# A nanobody on the tryptophan-rich face of a Vibrio nuclease

The surface that this nanobody covered was built from loops, a piece of helix and a few strand residues. Tryptophans offered broad rings for nonpolar side chains to lean on, with acidic and polar residues nearby. That surface belonged to our target, a GIY-YIG nuclease family protein from Vibrio.

The target sequence: MQLLDEEWKGWSEWYRLTEVDLRAIPTDVAGTYIIACNESLSRAHGADDQGVLDIGESGNLRGRIRAFKRCATGESKKGHMAGWRYFSLGYHEIHPFESLWVCYRICDDKDAAYREEGRLLRAYVEQHYELPPLNYKFNWSQSESKKEAV

The starting nanobody: DVQLVESGGGLVQPGGSLRLSCAASGFAVSDYTMGWFRQAPGKEREFIGAIVGGINFKYYAVSEKGRFTISRDNSKNTLYLQMNSLRPEDTAVYYCAANVKGRFSPDEDTYDYWGQGTLVTVSS

Predicted structure:
């Protein structure tokens, strides 16, 4: 399985979260990102050999990744649900923060970032029959799915 | 004294499967982006796929989606290419390569070390 087939064009290199230079991302640009660990993850119907923990988007990509880091290290309980879930559910004890990597894509706007996130999440669910572990399925509406399907 | 040695090539029937190996020495296969390329007779060398250094994320050329799988075994310091549903047009010399900068690229010019290649022939 591969989330970033030929569409990997336009995605950044993979960076360790401890080393990523967020200043390389302009302020207030929209984008989509993937957080992964360096190990295979057990899923309900097999394994995710690529270790995908979270797939997300934002109208402010730089700020969103920073918020993940702050929540994932326990500095904040707010600002990034997946980052807080990583910390509060004890994922950091199994997959240490220094083992986490990020890859991102700058998008034309928030709607484009949202559509790209939807594409990635659909591909993941088609392969693994569930969301990545840190993605919080909450208030996903049919209207958002119908927009992406068009 | 970095060295990459491919093996596992041979003759296989259409629809068959073959697993190629790339034994590495002088570095750990987990540290660098490792790629597979191939060159068919009379054609330029083309990118098949790669696995990113430091993580298990993989990239494949669209034409190979779903038929080929890249993996590595860190305990044997070996990269693998599992090829399924082989077709006569897959006949080529297959090469593994290492990008010591750890960055992904399908551009062969970014790969610093290359094996000598192993021949795969798909024929009835």
């Amino acid at each position: 399985m591969q989330l970033l087939d030929e569409e990997w064009k336009g995605w950044s290199e993979w960076y360790r979260l401890t080393e990523v230079d967020l200043r390389a991302i302009p302020t207030d640009v929209a984008g989509t990102y993937i957080i992964a660990c360096n190990e295979s993850l057990s899923r309900a119907h097999g394994a995710d050999d690529q270790g995908v923990l979270d797939i997300g988007e934002s109208g402010n990509l730089r700020g969103r990744i920073r918020a993940f880091k702050r929540c994932a290290t326990g500095e904040s309980k707010k600002g990034h649900m997946a980052g807080w879930r990583y910390f509060s559910l004890g994922y950091h004890e199994i997959h240490p923060f220094e083992s986490l990597w990020v890859c991102y894509r700058i998008c034309d706007d928030k709607d484009a970032a949202y559509r790209e996130e939807g594409r990635l999440l659909r591909a993941y669910v088609e392969q693994h029959y569930e969301l990545p572990p840190l993605n919080y399925k909450f208030n996903w509406s049919q209207s958002e799915s119908k927009k992406e399907a068009v | 004294d970095v060295q990459l040695v491919e093996s596992g090539g041979g003759l296989v029937q259409p629809g068959g499967s073959l697993r190629l190996s790339c034994a590495a020495s002088g570095f750990a296969v987990s540290d660098y982006t490792m790629g597979w390329f191939r060159q068919a007779p009379g054609k330029e060398r083309e990118f098949i796929g790669a696995i990113v250094g430091g993580i298990n994320f993989k990239y494949y050329a669209v034409s190979e989606k779903g038929r080929f799988t890249i993996s590595r075994d860190n305990s044997k310091n070996t990269l693998y290419l599992q090829m399924n549903s082989l077709r006569p047009e897959d006949t080529a010399v297959y090469y593994c390569a290492a990008n010591v900068k750890g960055r992904f690229s399908p551009d062969e010019d970014t790969y610093d070390y290359w094996g000598q290649g192993t021949l795969v022939t798909v024929s009835s």

Every structure and every effect on binding here was computed, not measured. Residues were numbered sequentially along each chain, with no antibody scheme.

At the outset, the binder's CDR2 loop gathered Val52, Ile55, Phe57 and Tyr59 around target Trp14. From CDR3, Phe104 and Pro106 rested on target Trp8, and Arg103 lay against target Glu13. Each step changed the binder, starting from the best design so far and being compared with it.

## 1. p.Phe57Ile

With p.Phe57Ile in CDR2, the design ranked about level with the start. Phenylalanine had touched target Leu3, Trp14, Gln50 and Val52, while isoleucine kept only Trp14 and Gln50. A smaller nonpolar side chain apparently sufficed, but it brought no gain, and the starting design stayed.

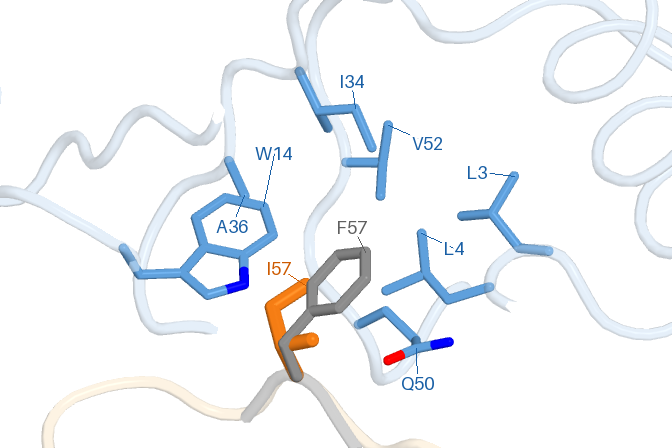
The change p.Phe57Ile, with the old side chain gray, the new one orange and target residues, including Leu3, Trp14, Gln50 and Val52, blue. Throughout, dashed lines are the polar contacts of just the one model drawn; the text goes by what most predictions agree on, which may be fewer bonds.

## 2. p.Gly54Trp

The change p.Gly54Trp ranked far lower. This CDR2 glycine had only grazed target Asn38 and Trp101, and with tryptophan the binder could not be placed reliably. The loop may have had no room for a large ring, or it may have needed glycine's backbone freedom.

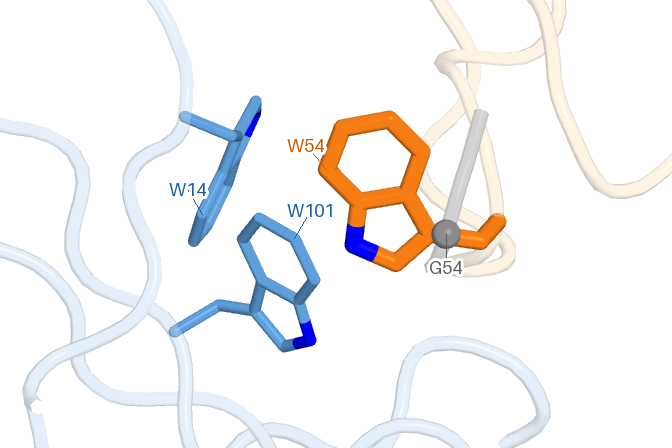
The change p.Gly54Trp beside target Trp14 and Trp101.

## 3. p.Phe57Tyr

Adding a hydroxyl through p.Phe57Tyr lowered the ranking. The binder's position became uncertain, leaving no new contacts to inspect. Since isoleucine had been tolerated, one plausible cost was burying a polar group near target Leu3, Trp14 and Val52.

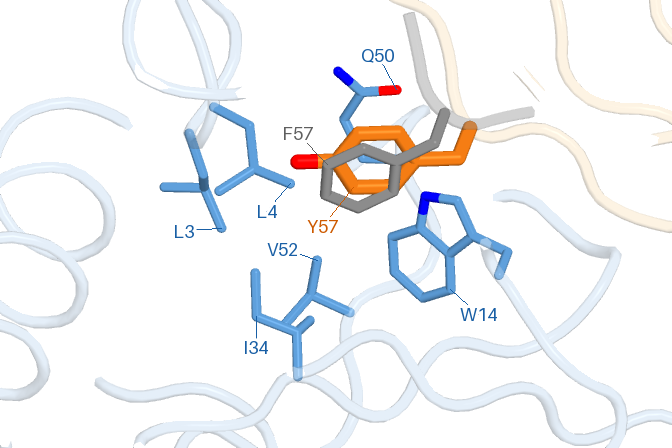
The change p.Phe57Tyr among target Leu3, Trp14, Gln50 and Val52.

## 4. p.Ile55Leu/p.Gly102Leu

Together, p.Ile55Leu/p.Gly102Leu ranked higher and became the best design so far. In CDR2, Leu55 stayed on target Trp14 and Trp101 and traded Ala36 for Asn38. In CDR3, where glycine had made no lasting contact, Leu102 leaned on target Trp101 and formed backbone hydrogen bonds with target Glu13 and Trp14. Binder Lys101 also settled against Glu13. The new contacts pointed toward position 102, although neither change was tested alone.

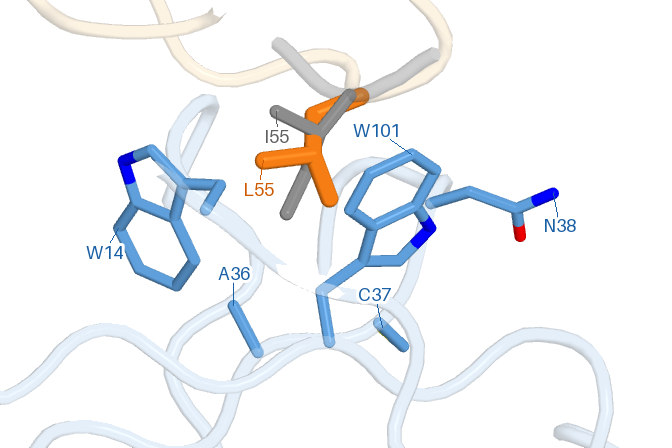
The change p.Ile55Leu with target Trp14, Ala36, Asn38 and Trp101.

## 5. p.Ser105Ala

The CDR3 change p.Ser105Ala ranked higher and was carried forward with both leucines. Neither serine nor alanine held a steady contact with the target, and binder Leu102 lost its hydrogen bond to target Glu13. The contacts did not explain this gain.

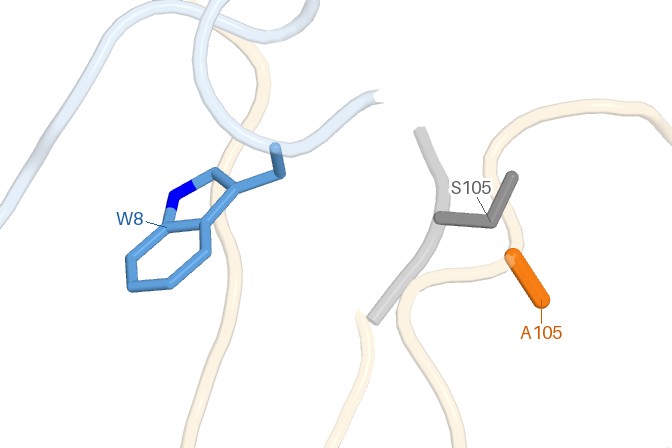
The change p.Ser105Ala, shown with target Trp8.

## 6. p.Phe104Ile

With p.Phe104Ile, the design ranked far lower. The CDR3 phenylalanine had lain against target Asp5 and Trp8, whereas isoleucine scarcely reached Trp8. Over in CDR2, Phe57 shifted from target Met1 and Trp8 toward Leu3 and Leu4, and Gly54 lost a backbone hydrogen bond to target Trp101. In this setting, removing the ring seemed to unsettle both loops.

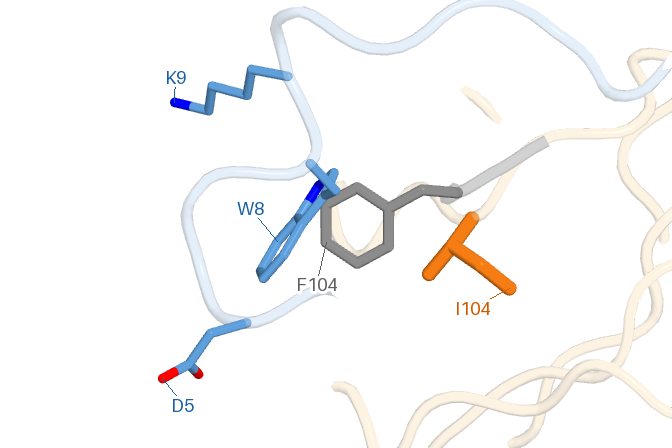
The change p.Phe104Ile near target Asp5, Trp8 and Lys9.

## 7. p.Val52Ala/p.Asn56Gln/p.Phe57Met/p.Phe104His

The combination p.Val52Ala/p.Asn56Gln/p.Phe57Met/p.Phe104His ranked far below the best design so far. Beforehand, binder Val52 and Phe57 had touched target Trp14, Phe104 had touched target Trp8, and Asn56 had hydrogen-bonded to the backbone of target Asn38. Afterward, no trustworthy arrangement emerged. Thinner nonpolar cover on the tryptophans was a possible cause, but no single change could be blamed.

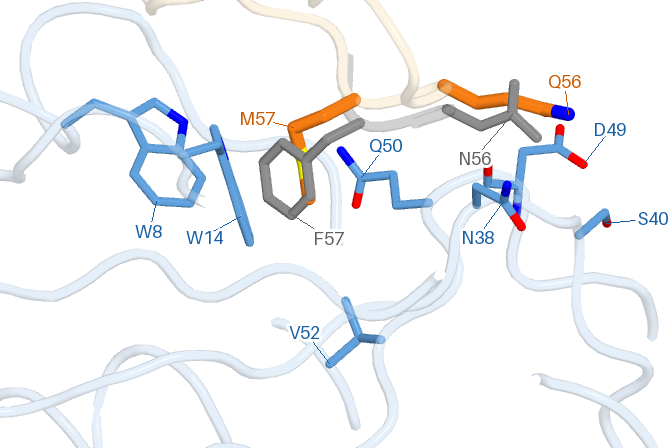
The changes p.Asn56Gln/p.Phe57Met with target Trp8, Trp14, Asn38 and Gln50.

## 8. p.Leu55Met/p.Asn56Arg

For p.Leu55Met/p.Asn56Arg, the ranking was much lower. Binder Arg56 reached along target Asn38, Glu39 and Ser40 and formed a salt bridge with Asp49. However, asparagine's hydrogen bond to the target backbone vanished, binder Met55 did not touch Asn38, and binder Gly54 lost its bond to target Trp101. The new charge pair apparently could not make up for a poorer local fit.

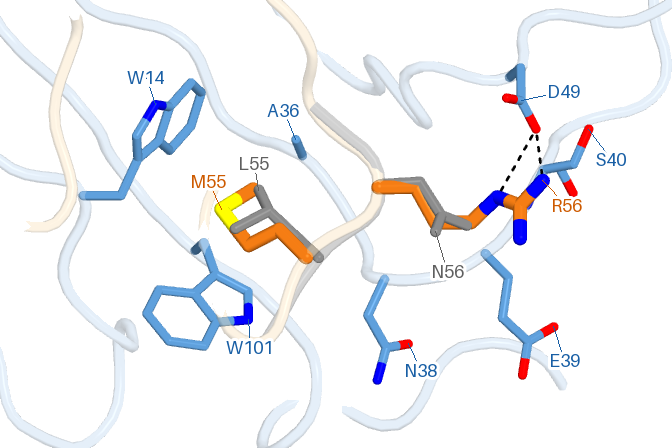
The changes p.Leu55Met/p.Asn56Arg with target Trp14, Asn38, Asp49 and Trp101.

## 9. p.Val52Ile/p.Leu55Ile/p.Leu102Gly/p.Glu108Gln

The set p.Val52Ile/p.Leu55Ile/p.Leu102Gly/p.Glu108Gln ranked far lower. Both isoleucines kept their predecessors' partners, and binder position 108 stayed clear of the target. Gly102, however, gave up the packing on target Trp101 and the backbone pairing with Trp14, while binder Asn56, Lys101 and Phe104 also lost contacts. This fitted the idea that Leu102 anchored CDR3, without isolating its effect.

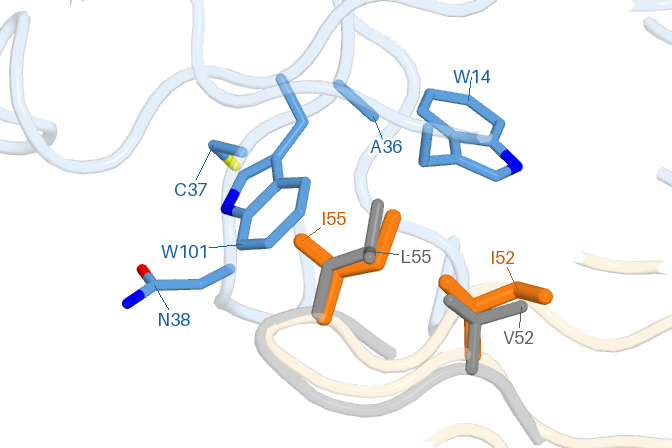
The changes p.Val52Ile/p.Leu55Ile beside target Trp14, Asn38 and Trp101.

## 10. p.Phe57Gln/p.Arg103Lys

Pairing p.Phe57Gln/p.Arg103Lys sent the design far down the ranking. Binder Lys103 still lay against target Glu13. Gln57 kept target Trp14 and Gln50 but lost Met1, Trp8 and Val52, and its neighbor Asn56 let go of target Asn38. As with tyrosine, polarity at position 57 was a reasonable suspect, though the lysine may have contributed.

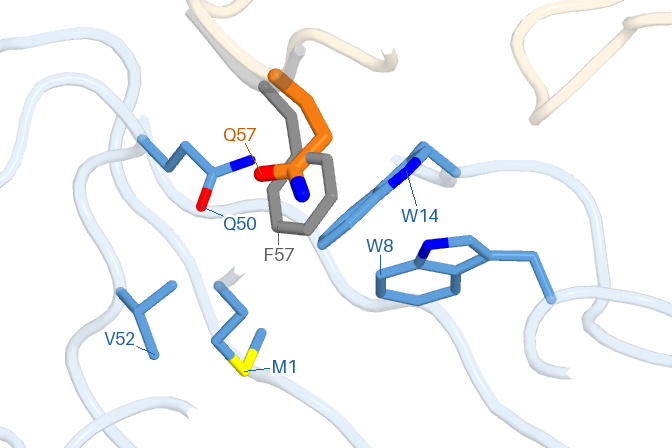
The change p.Phe57Gln among target Met1, Trp8, Trp14, Gln50 and Val52.

## 11. p.Asn56Phe/p.Phe57Leu/p.Tyr59Val/p.Lys101Glu

A design carrying p.Asn56Phe/p.Phe57Leu/p.Tyr59Val/p.Lys101Glu ranked far lower. It had no dependable placement, so only the old contacts offered clues. The changes removed the binder side chains at 56 and 59 that had hydrogen-bonded to target Asn38 and Trp14. They also put a negative charge where lysine had met target Glu13, which may have caused repulsion.

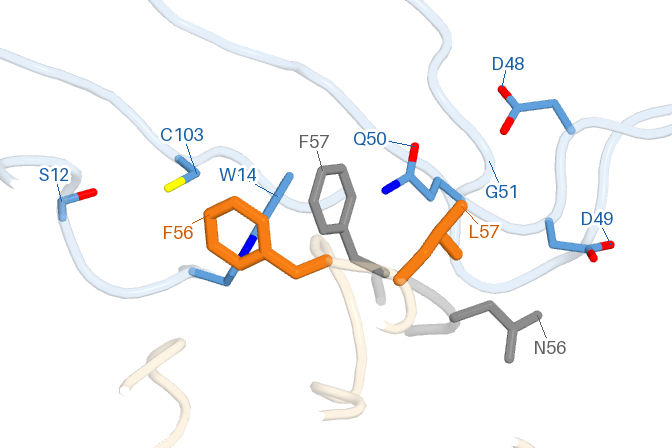
The changes p.Asn56Phe/p.Phe57Leu, overlaid on the earlier design's pose, with target Trp14, Asp49 and Gln50.

## 12. p.Leu55Asp

On its own, p.Leu55Asp ranked much lower. Leucine had nestled against target Trp14, Asn38 and Trp101, and with aspartate no convincing complex was predicted. A carboxylate is costly to strip of water, and those aromatic rings probably offered little in return.

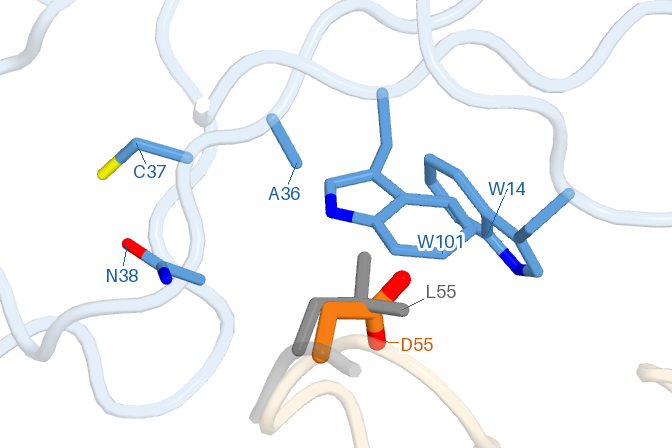
The change p.Leu55Asp, overlaid on the earlier design's pose, with target Trp14, Asn38 and Trp101.

## 13. p.Pro106Met

The ranking fell a long way with p.Pro106Met in CDR3. Proline had made no steady contact in the best design so far, and methionine reached target Asp5, as did binder framework residues Phe47 and Tyr60. Meanwhile, binder Gly54, Asn56 and Tyr59 lost their hydrogen bonds to target Trp101, Asn38 and Trp14. The binder seemed to have moved toward the helix at the expense of CDR2.

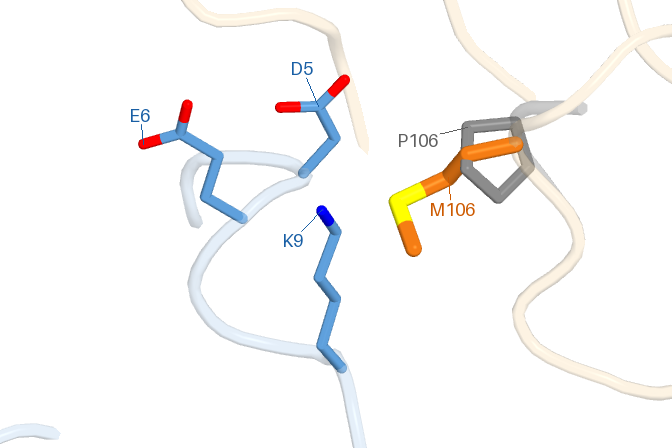
The change p.Pro106Met near target Asp5, Glu6 and Lys9.

## 14. p.Arg103Asn

With p.Arg103Asn, the design ranked lower. Both residues touched target Glu13, and binder Leu102 even regained its hydrogen bond there, so the contacts gave no clear explanation. Losing a positive charge beside an acidic residue was one possibility.

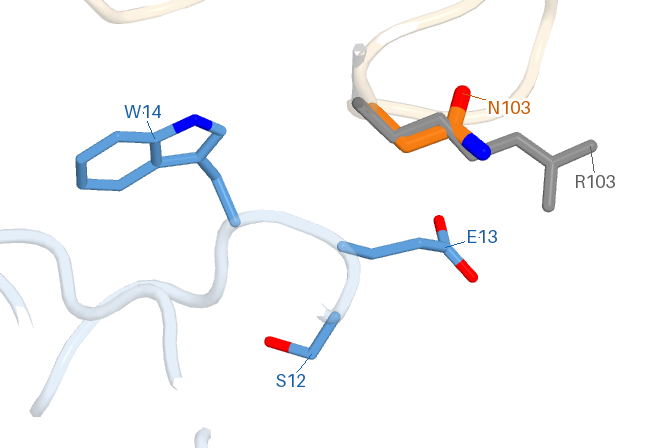
The change p.Arg103Asn beside target Ser12, Glu13 and Trp14.

## 15. p.Leu55Phe/p.Lys101Gly

The pair p.Leu55Phe/p.Lys101Gly ranked below the best design so far. Phenylalanine kept leucine's partners, target Trp14, Asn38 and Trp101, but binder Gly54 lost its hydrogen bond to Trp101. Binder Gly101 only brushed target Glu13. Either crowding in CDR2 or the missing lysine could have been responsible.

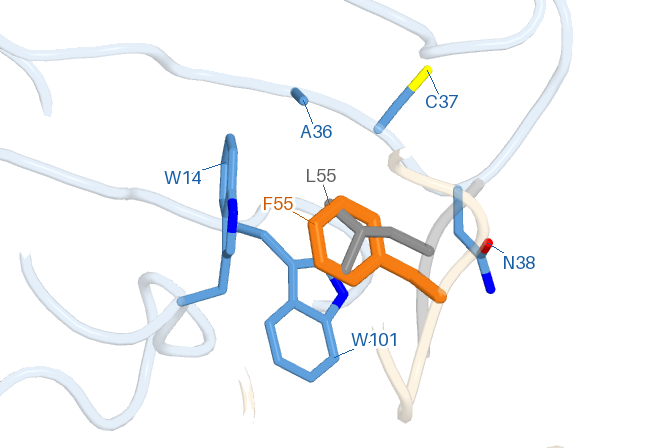
The change p.Leu55Phe with target Trp14, Asn38 and Trp101.

## 16. p.Ser30Asp/p.Phe104Thr

Combining p.Ser30Asp/p.Phe104Thr gave a lower rank. Position 30, in CDR1, made no lasting contact either way. Binder Thr104 left target Asp5 and Trp8 for Glu13, and the backbone pairing with target Trp14 passed from binder Leu102 to Arg103. This suggested that CDR3 had slipped along the surface, perhaps because a small polar residue could not hold Trp8.

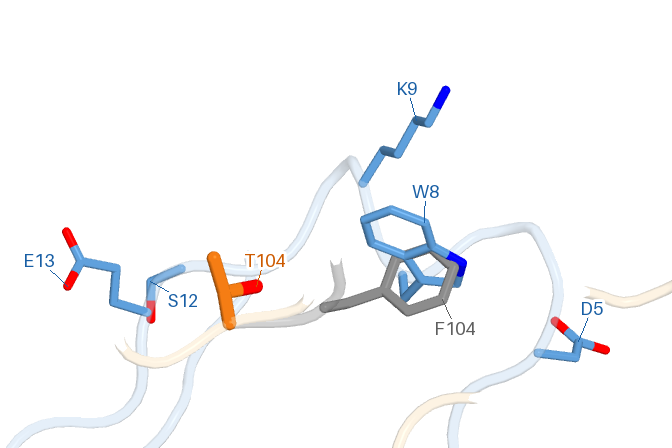
The change p.Phe104Thr with target Asp5, Trp8 and Glu13.

## 17. p.Val100Lys/p.Phe104Ile/p.Pro106Met/p.Thr110Asp

The CDR3 set p.Val100Lys/p.Phe104Ile/p.Pro106Met/p.Thr110Asp ranked higher and was kept. Binder Ile104 lay against target Trp8 and Trp14, while Met106 covered target Leu4 and Asp5 and made a backbone hydrogen bond to Asp5. Lys100 had no steady partner, and Asp110 just grazed target Lys9. Binder Leu102 regained its bond to target Glu13. There were apparent costs too: binder Tyr59 left target Trp8 and Trp14, and binder Asp107 approached the like-charged target Asp5.

Ile104 and Met106 had each ranked far lower alone. Here they may have accommodated one another, with methionine taking over at Asp5 as isoleucine reached Trp14, although the new charges could also have reshaped the loop.

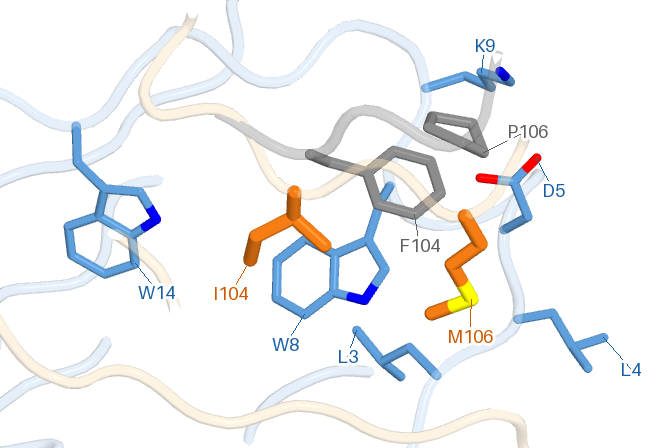
The changes p.Phe104Ile/p.Pro106Met with target Leu4, Asp5, Trp8 and Trp14.

## What this target wanted from a binder

The overall best came from step 17 and ranked far higher than the start, with a confidently predicted interface. It carried p.Ile55Leu/p.Val100Lys/p.Gly102Leu/p.Phe104Ile/p.Ser105Ala/p.Pro106Met/p.Thr110Asp.

Its sequence: DVQLVESGGGLVQPGGSLRLSCAASGFAVSDYTMGWFRQAPGKEREFIGAIVGGLNFKYYAVSEKGRFTISRDNSKNTLYLQMNSLRPEDTAVYYCAANKKLRIAMDEDDYDYWGQGTLVTVSS

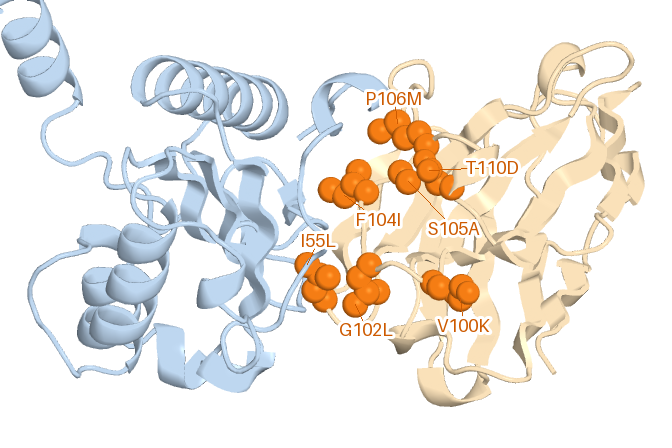
The whole final complex, with the target pale blue, the binder pale orange and side chains that differ from the start as orange spheres.

The predictions favored nonpolar cover for target Trp8, Trp14 and Trp101. In the binder's CDR2, that meant Val52, Leu55 and a hydrophobic residue at 57, supported by glycine at 54 and by Asn56 bonding to the target backbone. In CDR3, they favored Leu102 against target Trp101 with its backbone paired to Trp14, and positive Lys101 and Arg103 beside target Glu13. Alanine was preferred to serine at 105, for reasons the contacts did not reveal. Toward the target helix, they favored either Phe104 with Pro106 or, better, Ile104 with Met106 in the company of Lys100 and Asp110.

The things to avoid in the binder, by these predictions, were great bulk at 54, a negative charge at 55, polar groups at 57 and probably at 104, and either Ile104 or Met106 introduced alone. Designs that gained new contacts while giving up the hydrogen bonds of both Gly54 and Asn56 also ranked far lower.